Interviewer: What chemical problem does this site on the DUF2764 domain-containing protein from Spirochaetaceae pose for a nanobody?

Designer: Its helices and loops mix nonpolar side chains with arginines and carboxylates. A binder has to cover the greasy parts while leaving the charges with water or a partner.

Interviewer: The target sequence is: MGQFYYTIASLPMLSYDEHPVLKVADYLADCHKWLKPAEWDLFSSASLIPDSRMESESSVADEFRKWEISLRNELVLLRASAMGLDAEEFIEKSERYPDTASLASHAFKQESPMDAEDALNRGRWQFLENLKVGHFFDLDFLILYSLQLQILERKSCFDEETGFARYQEIYQNILNQMDDDAVGEQE

The starting nanobody is: QVQLVESGGGLVQAGGSLRLSCAASGFTFSNYNMGWYRQAPGKQRELVAAITSGGIKLYGDSVKGRFTISRGNAKNTVYLQMNSLSVEDTAVYYCARWRDDPFMNLEEEEVDYWGQGTQVTVSS

Computed backbone of the complex, before any changes:
């Protein structure tokens, strides 16, 4: 039984094909109220668009970051080929995740940008489900839950113009707002 | 705000070399794909080289083997080393940043910020 049993037991179940019941902002605010400062720093650094410079002490957050970078690299190689550009191979074999090549290829075959984004997000969702194995009531579960919730909120934003760019700004704005409202943290 | 400032252009004899630099500020540099475009008089602007946030380097056919792109993430700077220059390389060279796109689309339309450009002139 993990240290966050009661908190996690109260969270709604997430499903890729259902509208999220819980908003990212509300989830982050709840976690901020009771996570210790070091736990909050680790938890809040987990984002769908990970900073390539930022390794995390959380093994699940760091594993997702590496996998996402692998996926992006595979997309670049496919894009370069489609554009007739000469790509210099620079990806270390130890940094390649085998499933990202097939996922990138599958997304490239989609007829619309919306279908391609959906294919990528389903792959991200499935990878996060795989990382959840063995994490039941711990901080890593809260981190993985956050990332999956971010996928659902991003998915709902894609049907609008510039949805991707707006979502990234929205997430960063949520984090910045919480720093300004640090009153709850000082308790 | 986002700024891209090119330097290192100038006059050089054919067969010579130049190194262009683009100093970036106002954003998290390491997260973005960066690149160089050029435009010769009377021609359309063309992609010369790109370097992704993941470190993959891409080159147009006319410059492969002669030009090398690199980035110094600690200095927020992208570089273009240009060797074996010819008169056909004479152009204004522009630093570019692509918006973060989930498909890693590197078409010119996805460039959201441009530098002011630096002139490179190759004399015969």
């Amino acid at each position: 039984m993990g240290q966050f049993y009661y908190t996690i037991a109260s969270l709604p179940m997430l499903s890729y094909d259902e509208h999220p019941v819980l908003k990212v902002a509300d989830y982050l605010a709840d976690c901020h109220k009771w996570l210790k400062p070091a736990e909050w720093d680790l938890f809040s650094s987990a984002s769908l668009i990970p900073d390539s410079r930022m390794e995390s002490e959380s093994s699940v957050a760091d594993e997702f970051r590496k996998w996402e970078i692998s996926l992006r690299n595979e997309l670049v190689l496919l894009r370069a080929s489609a554009m007739g550009l000469d790509a210099e191979e620079f990806i270390e074999k130890s940094e390649r995740y085998p499933d990202t090549a097939s996922l990138a290829s599958h997304a490239f075959k989609q007829e619309s940008p919306m279908d391609a984004e959906d294919a990528l997000n389903r792959g991200r969702w499935q990878f996060l489900e795989n990382l959840k194995v063995g994490h039941f009531f711990d901080l890593d579960f809260l981190i993985l839950y956050s990332l999956q919730l971010q996928i659902l909120e991003r998915k709902s934003c894609f049907d609008e113009e510039t949805g991707f760019a707006r979502y990234q700004e929205i997430y960063q704005n949520i984090l910045n707002q919480m720093d300004d409202d640090a009153v709850g943290e000082q308790e | 705000q986002v700024q891209l400032v090119e330097s290192g252009g100038g006059l050089v004899q054919a067969g010579g070399s130049l190194r262009l630099s683009c100093a970036a500020s106002g954003f998290t540099f390491s997260n973005y794909n960066m690149g160089w475009y050029r435009q010769a008089p009377g021609k359309q602007r063309e992609l010369v080289a790109a370097i992704t946030s993941g470190g993959i380097k891409l080159y147009g056919d006319s410059v492969k083997g002669r030009f090398t792109i690199s980035r110094g993430n600690a200095k927020n700077t992208v570089y273009l080393q240009m060797n074996s220059l010819s008169v056909e390389d004479t152009a204004v060279y522009y630093c570019a940043r692509w918006r973060d796109d989930p498909f890693m689309n590197l078409e010119e339309e996805e460039v959201d910020y441009w530098g002011q450009g630096t002139q490179v002139t190759v004399s015969s």

How do they meet?

Designer: With each chain numbered sequentially, not by an antibody scheme, CDR2 lies against target V76 and the loop from L85 to E88. CDR3 reaches target R72, M83, A116 and F164. All structures and binding outcomes here are computed, not measured. Each round compares a substitution with the reference, the best design so far.

Interviewer: Is D101K, in the binder's CDR3, a gain, a loss or neutral for binding?

Designer: A large predicted loss. Binder D101 only grazes target F164, yet the lysine variant has no reliable bound arrangement. Reversing a charge at an arginine-rich site may be costly, but the contact itself explains little.

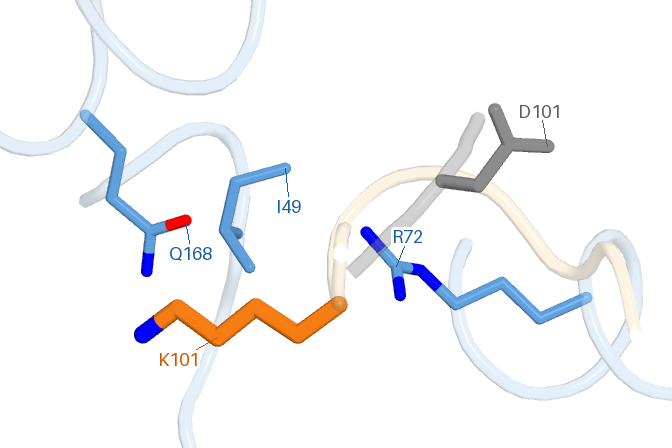
D101K laid onto the reference pose, with the old side chain gray, the new one orange, and target I49, R72 and Q168 blue. Only one of the repeated predictions is pictured each time, with dashes for its possible hydrogen bonds; the text goes by what most predictions agree on, which may be fewer bonds.

Interviewer: Would F103Y, also in CDR3, be preferred over the reference?

Designer: No, the reference is predicted to bind better. Binder F103 rests on target A116 and L120, while the variant's placement is uncertain. Tyrosine's hydroxyl probably lacks a partner on that nonpolar patch.

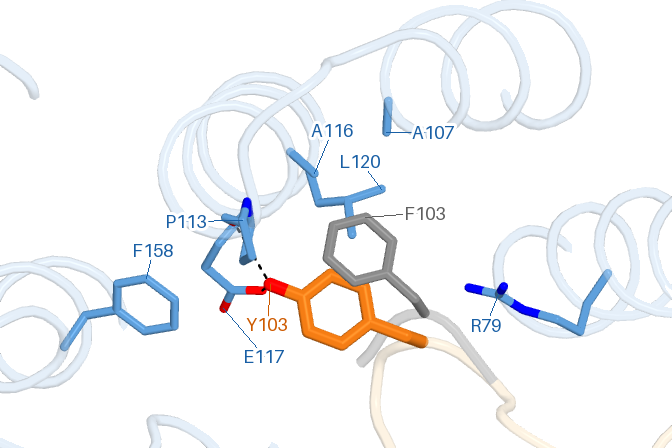
F103Y with target P113, A116, E117 and L120.

Interviewer: If we introduce L106T in CDR3, should the binder improve?

Designer: No, expect a steep decline. Binder L106 lies against target M83, and with threonine no convincing complex emerges. A shorter, more polar side chain likely covers the methionine poorly.

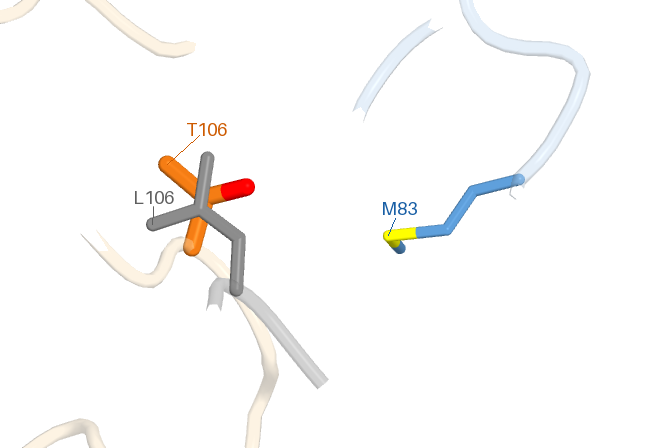
L106T beside target M83.

Interviewer: Does the F103V variant bind more or less avidly than the reference?

Designer: Far less avidly, by prediction, with no dependable pose. Valine is nonpolar but short and branched near the backbone, so it may not reach target A116 and L120 as phenylalanine does.

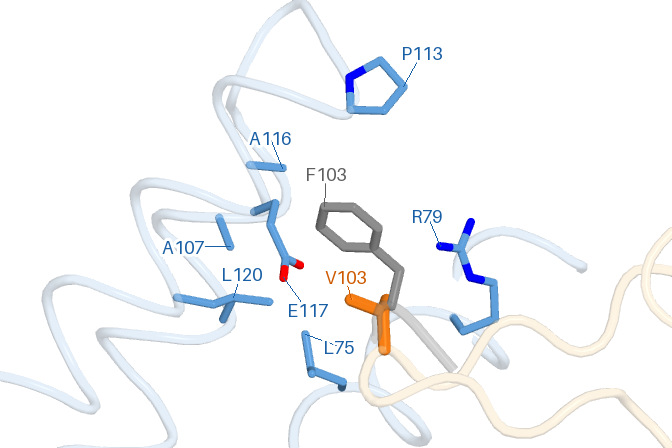
F103V laid onto the reference pose, with target P113, A116 and L120.

Interviewer: Does G55I, in CDR2, favour or disfavour binding?

Designer: Neither, as modelled. Neither glycine nor isoleucine keeps a steady contact with the target. Binder S30 loses its hydrogen bond to target R53 at no evident cost, and the reference stays.

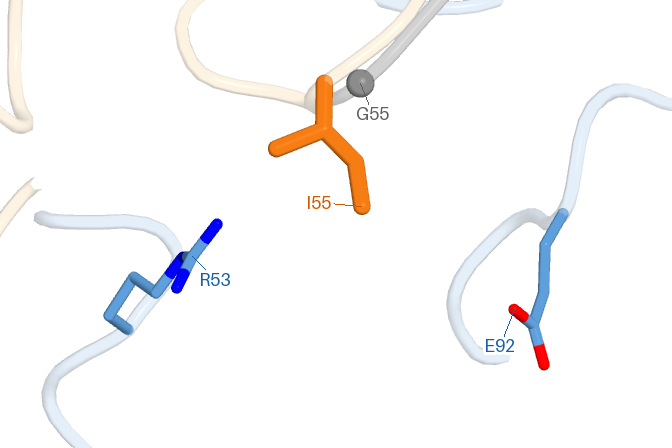
G55I with target R53 and E92.

Interviewer: Label L58R, in CDR2, as gain, loss or neutral.

Designer: A large computed loss. Binder L58 nestles among target V76, A80, L85 and A87, whereas the arginine variant cannot be placed reliably. Those nonpolar side chains presumably offer nothing to repay burying a charge.

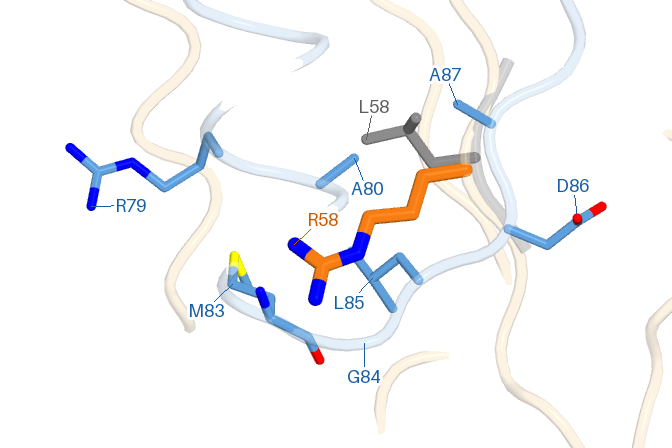
L58R laid onto the reference pose, with target A80, L85 and A87.

Interviewer: Would L58N be preferred over the reference?

Designer: No, the reference is predicted to bind far better, and the variant's pose is unresolved. Asparagine is close to leucine in size but polar, which suggests that the patch around target A80 and L85 needs hydrocarbon.

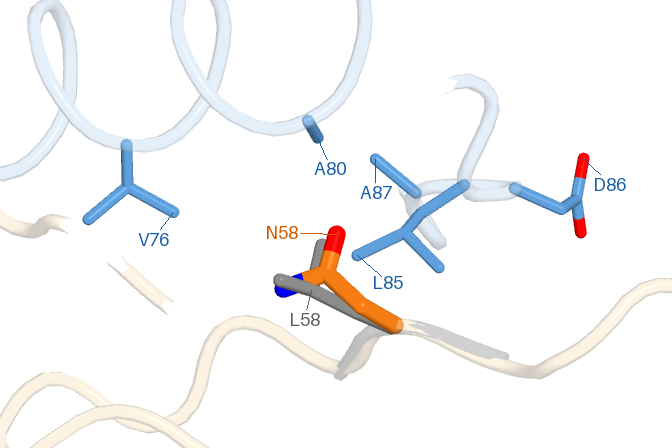
L58N laid onto the reference pose, with target V76, A80, L85 and A87.

Interviewer: With F103L, should we expect improvement?

Designer: Yes, improvement is expected, and this becomes the reference. Leucine keeps target A116, exchanges L120 for P113, and hydrogen-bonds through its backbone to target R79, although binder S30 loses its bond to target R53. Leucine may reach farther than valine while letting the loop settle better than either aromatic ring does.

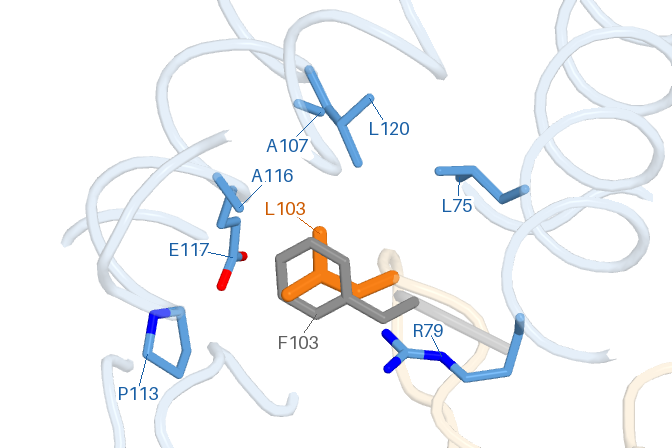
F103L with target R79, P113, A116 and L120.

Interviewer: Does adding D101E make binding more or less avid?

Designer: Much less avid, in the prediction. Binder D101 sits against target F164 in this reference, and glutamate leaves no trustworthy pose. The charge is unchanged, so the extra length seems to matter.

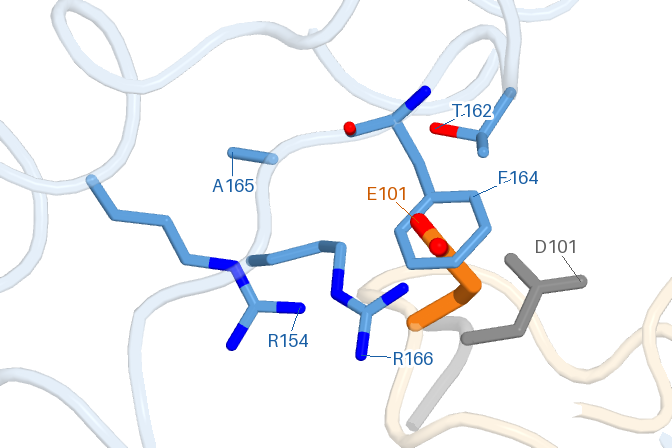
D101E laid onto the reference pose, with target R154, F164 and R166.

Interviewer: Comment on whether P102W, in CDR3, favours binding.

Designer: It makes no real predicted difference, so proline stays. Both side chains touch target R154 and F164. Tryptophan gives up target E117 and reaches L48 and R124, while binder S53 loses a backbone hydrogen bond to target S52. The gains and losses may cancel.

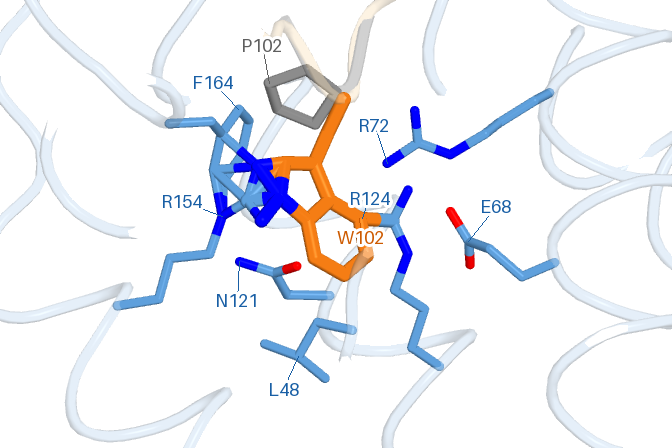
P102W with target L48, R124, R154 and F164.

Interviewer: Is D101S a gain, a loss or neutral?

Designer: A large predicted loss. Aspartate lies against target F164, while the serine variant has no clear placement. Taken with lysine and glutamate, this suggests a need for a carboxylate at aspartate's reach, perhaps to shape CDR3, though the contacts do not establish that.

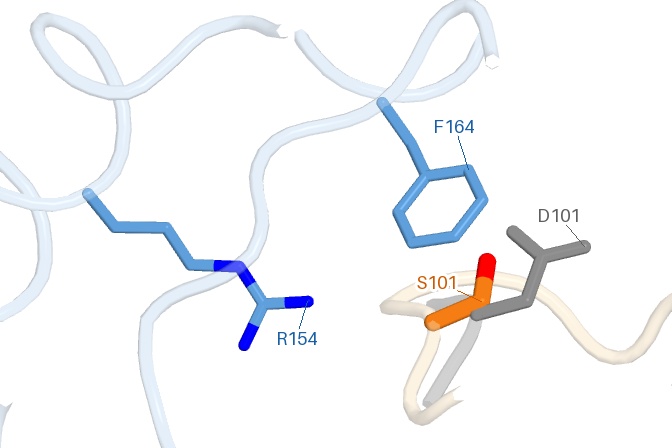
D101S laid onto the reference pose, with target R154 and F164.

Interviewer: Would Y32W, in CDR1, be preferred for engaging the target?

Designer: No, neither version is predicted to bind better, so tyrosine stays. Binder Y32 just brushes target E169, and the larger tryptophan leans on target Q168. Covering that polar side chain apparently adds little.

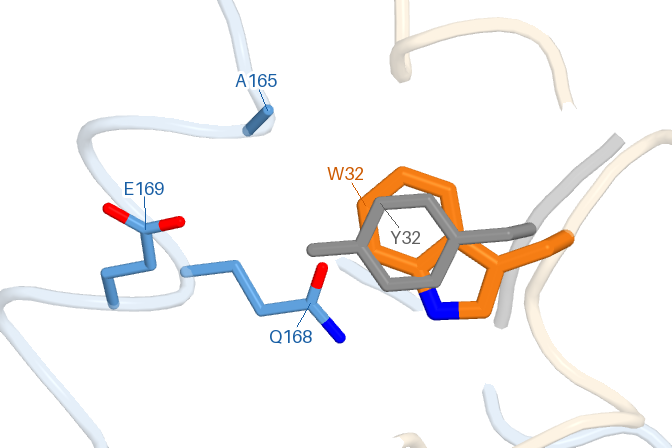
Y32W with target A165, Q168 and E169.

Interviewer: If we introduce L103R, should binding improve?

Designer: No, expect a sharp decline. Leucine fits against target P113 and A116, with its backbone bonded to target R79, but arginine yields no credible pose. As with tyrosine, a polar tip seems ill suited here, and a long charged side chain more so.

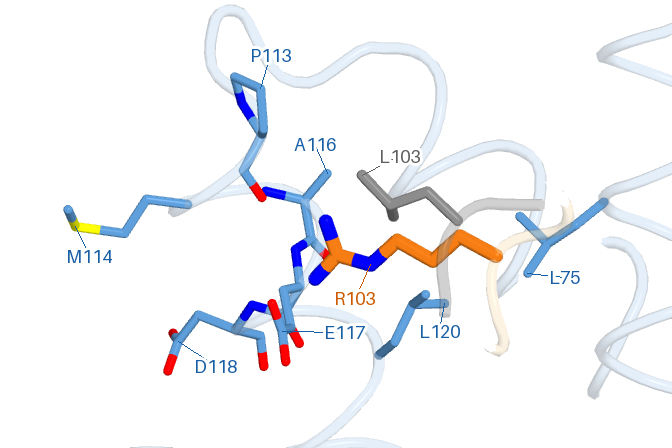
L103R laid onto the reference pose, with target P113, A116, E117 and L120.

Interviewer: Does M104Y, in CDR3, bind more or less avidly?

Designer: Far less avidly, as modelled. Binder M104 lies along target R72, L75 and V76, and the variant's binding mode is uncertain. Flexible methionine can probably follow that helix surface where a rigid ring cannot.

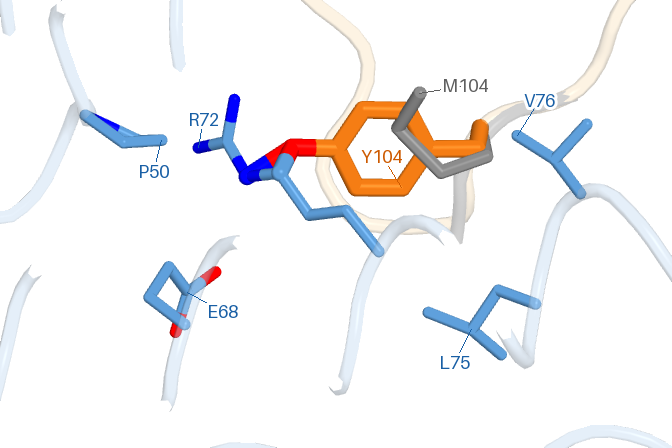
M104Y with target R72, L75 and V76.

Interviewer: Does G54S, in CDR2, favour or disfavour binding?

Designer: It favours predicted binding and joins F103L in the reference. Glycine only skims target N73 and E92, whereas serine hydrogen-bonds to N73, whose amide suits a small polar partner. That seems to outweigh losing binder S30's hydrogen bond to target D51 and binder N31's contact with target I49.

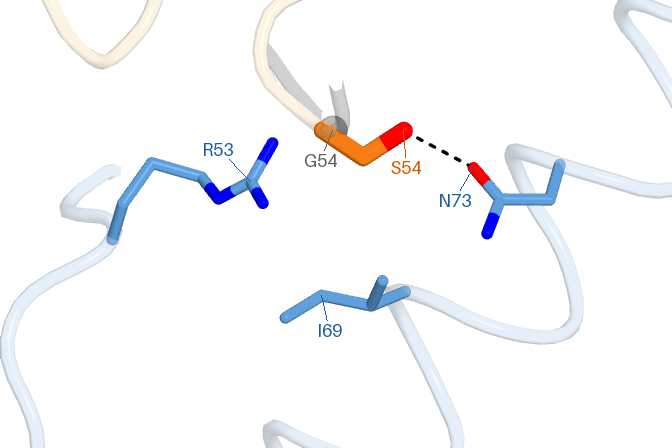
G54S with target R53, I69 and N73.

Interviewer: How would you label S53D, next door in the binder?

Designer: Neutral by prediction, so serine stays. Its hydrogen bond to target R53 gives way to salt bridges with target R53 and R72. The charges match, but the cost of taking water from them may offset the attraction.

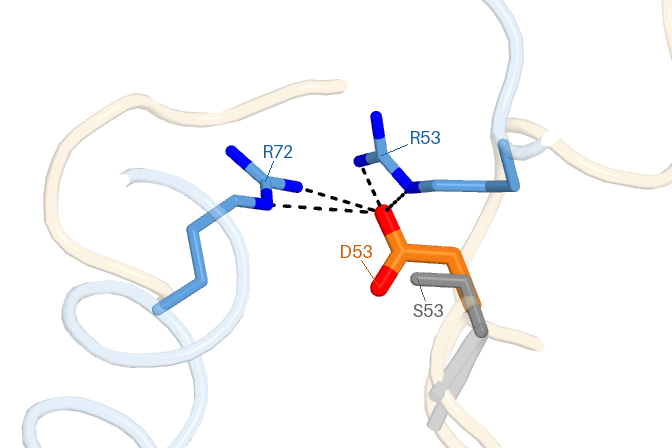
Binder S53D with target R53 and R72.

Interviewer: Would Y59R, in CDR2, be preferred over the reference?

Designer: No, their computed binding is about equal, and the reference stands. Arginine keeps the backbone hydrogen bond to target D86, adds salt bridges to D86 and E88, and lies against E88. Target R53 gains a backbone hydrogen bond from binder N31 and a salt bridge with binder D100, while binder E107 leaves target M83. The contacts do not explain why these additions bring no net benefit.

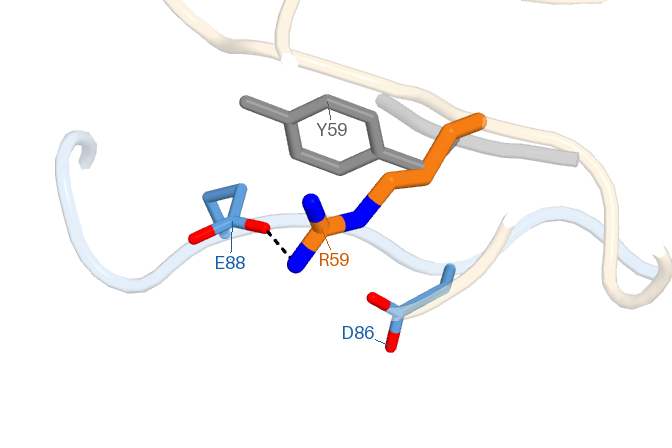
Y59R with target D86 and E88.

Interviewer: Which design ranks best overall?

Designer: The one carrying F103L and G54S. Its predicted binding is far better than the start's, with moderate confidence in the modelled interface. Its sequence is: QVQLVESGGGLVQAGGSLRLSCAASGFTFSNYNMGWYRQAPGKQRELVAAITSSGIKLYGDSVKGRFTISRGNAKNTVYLQMNSLSVEDTAVYYCARWRDDPLMNLEEEEVDYWGQGTQVTVSS

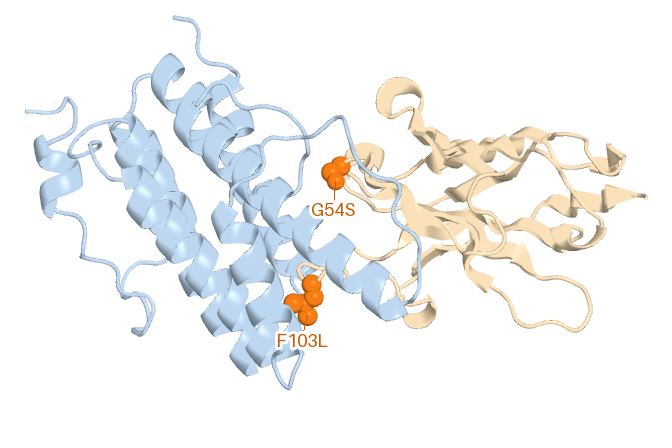
The whole final complex, with the target pale blue, the binder pale orange, and binder S54 and L103 as orange spheres.

Interviewer: What does this target want from a binder?

Designer: The predictions favour well-fitted nonpolar side chains: binder L58 on target A80, L85 and A87, binder L103 on target P113 and A116, binder M104 along target R72, L75 and V76, and binder L106 on target M83. They also favour aspartate specifically at binder position 101, and serine at 54 facing target N73.

The modelled interface includes backbone hydrogen bonds from binder K57 and Y59 to target E88 and D86, and from binder L103 and M104 to target R79. Binder D100 pairs with target R72, though no round isolates the worth of these bonds.

The predictions argue against polar or charged replacements at the nonpolar positions, against valine or an aromatic ring at binder 103, and against changing the length or charge of binder D101. Extra bulk at binder 32, 55 or 102, and extra salt bridges from 53 or 59, are tolerated but bring no expected gain.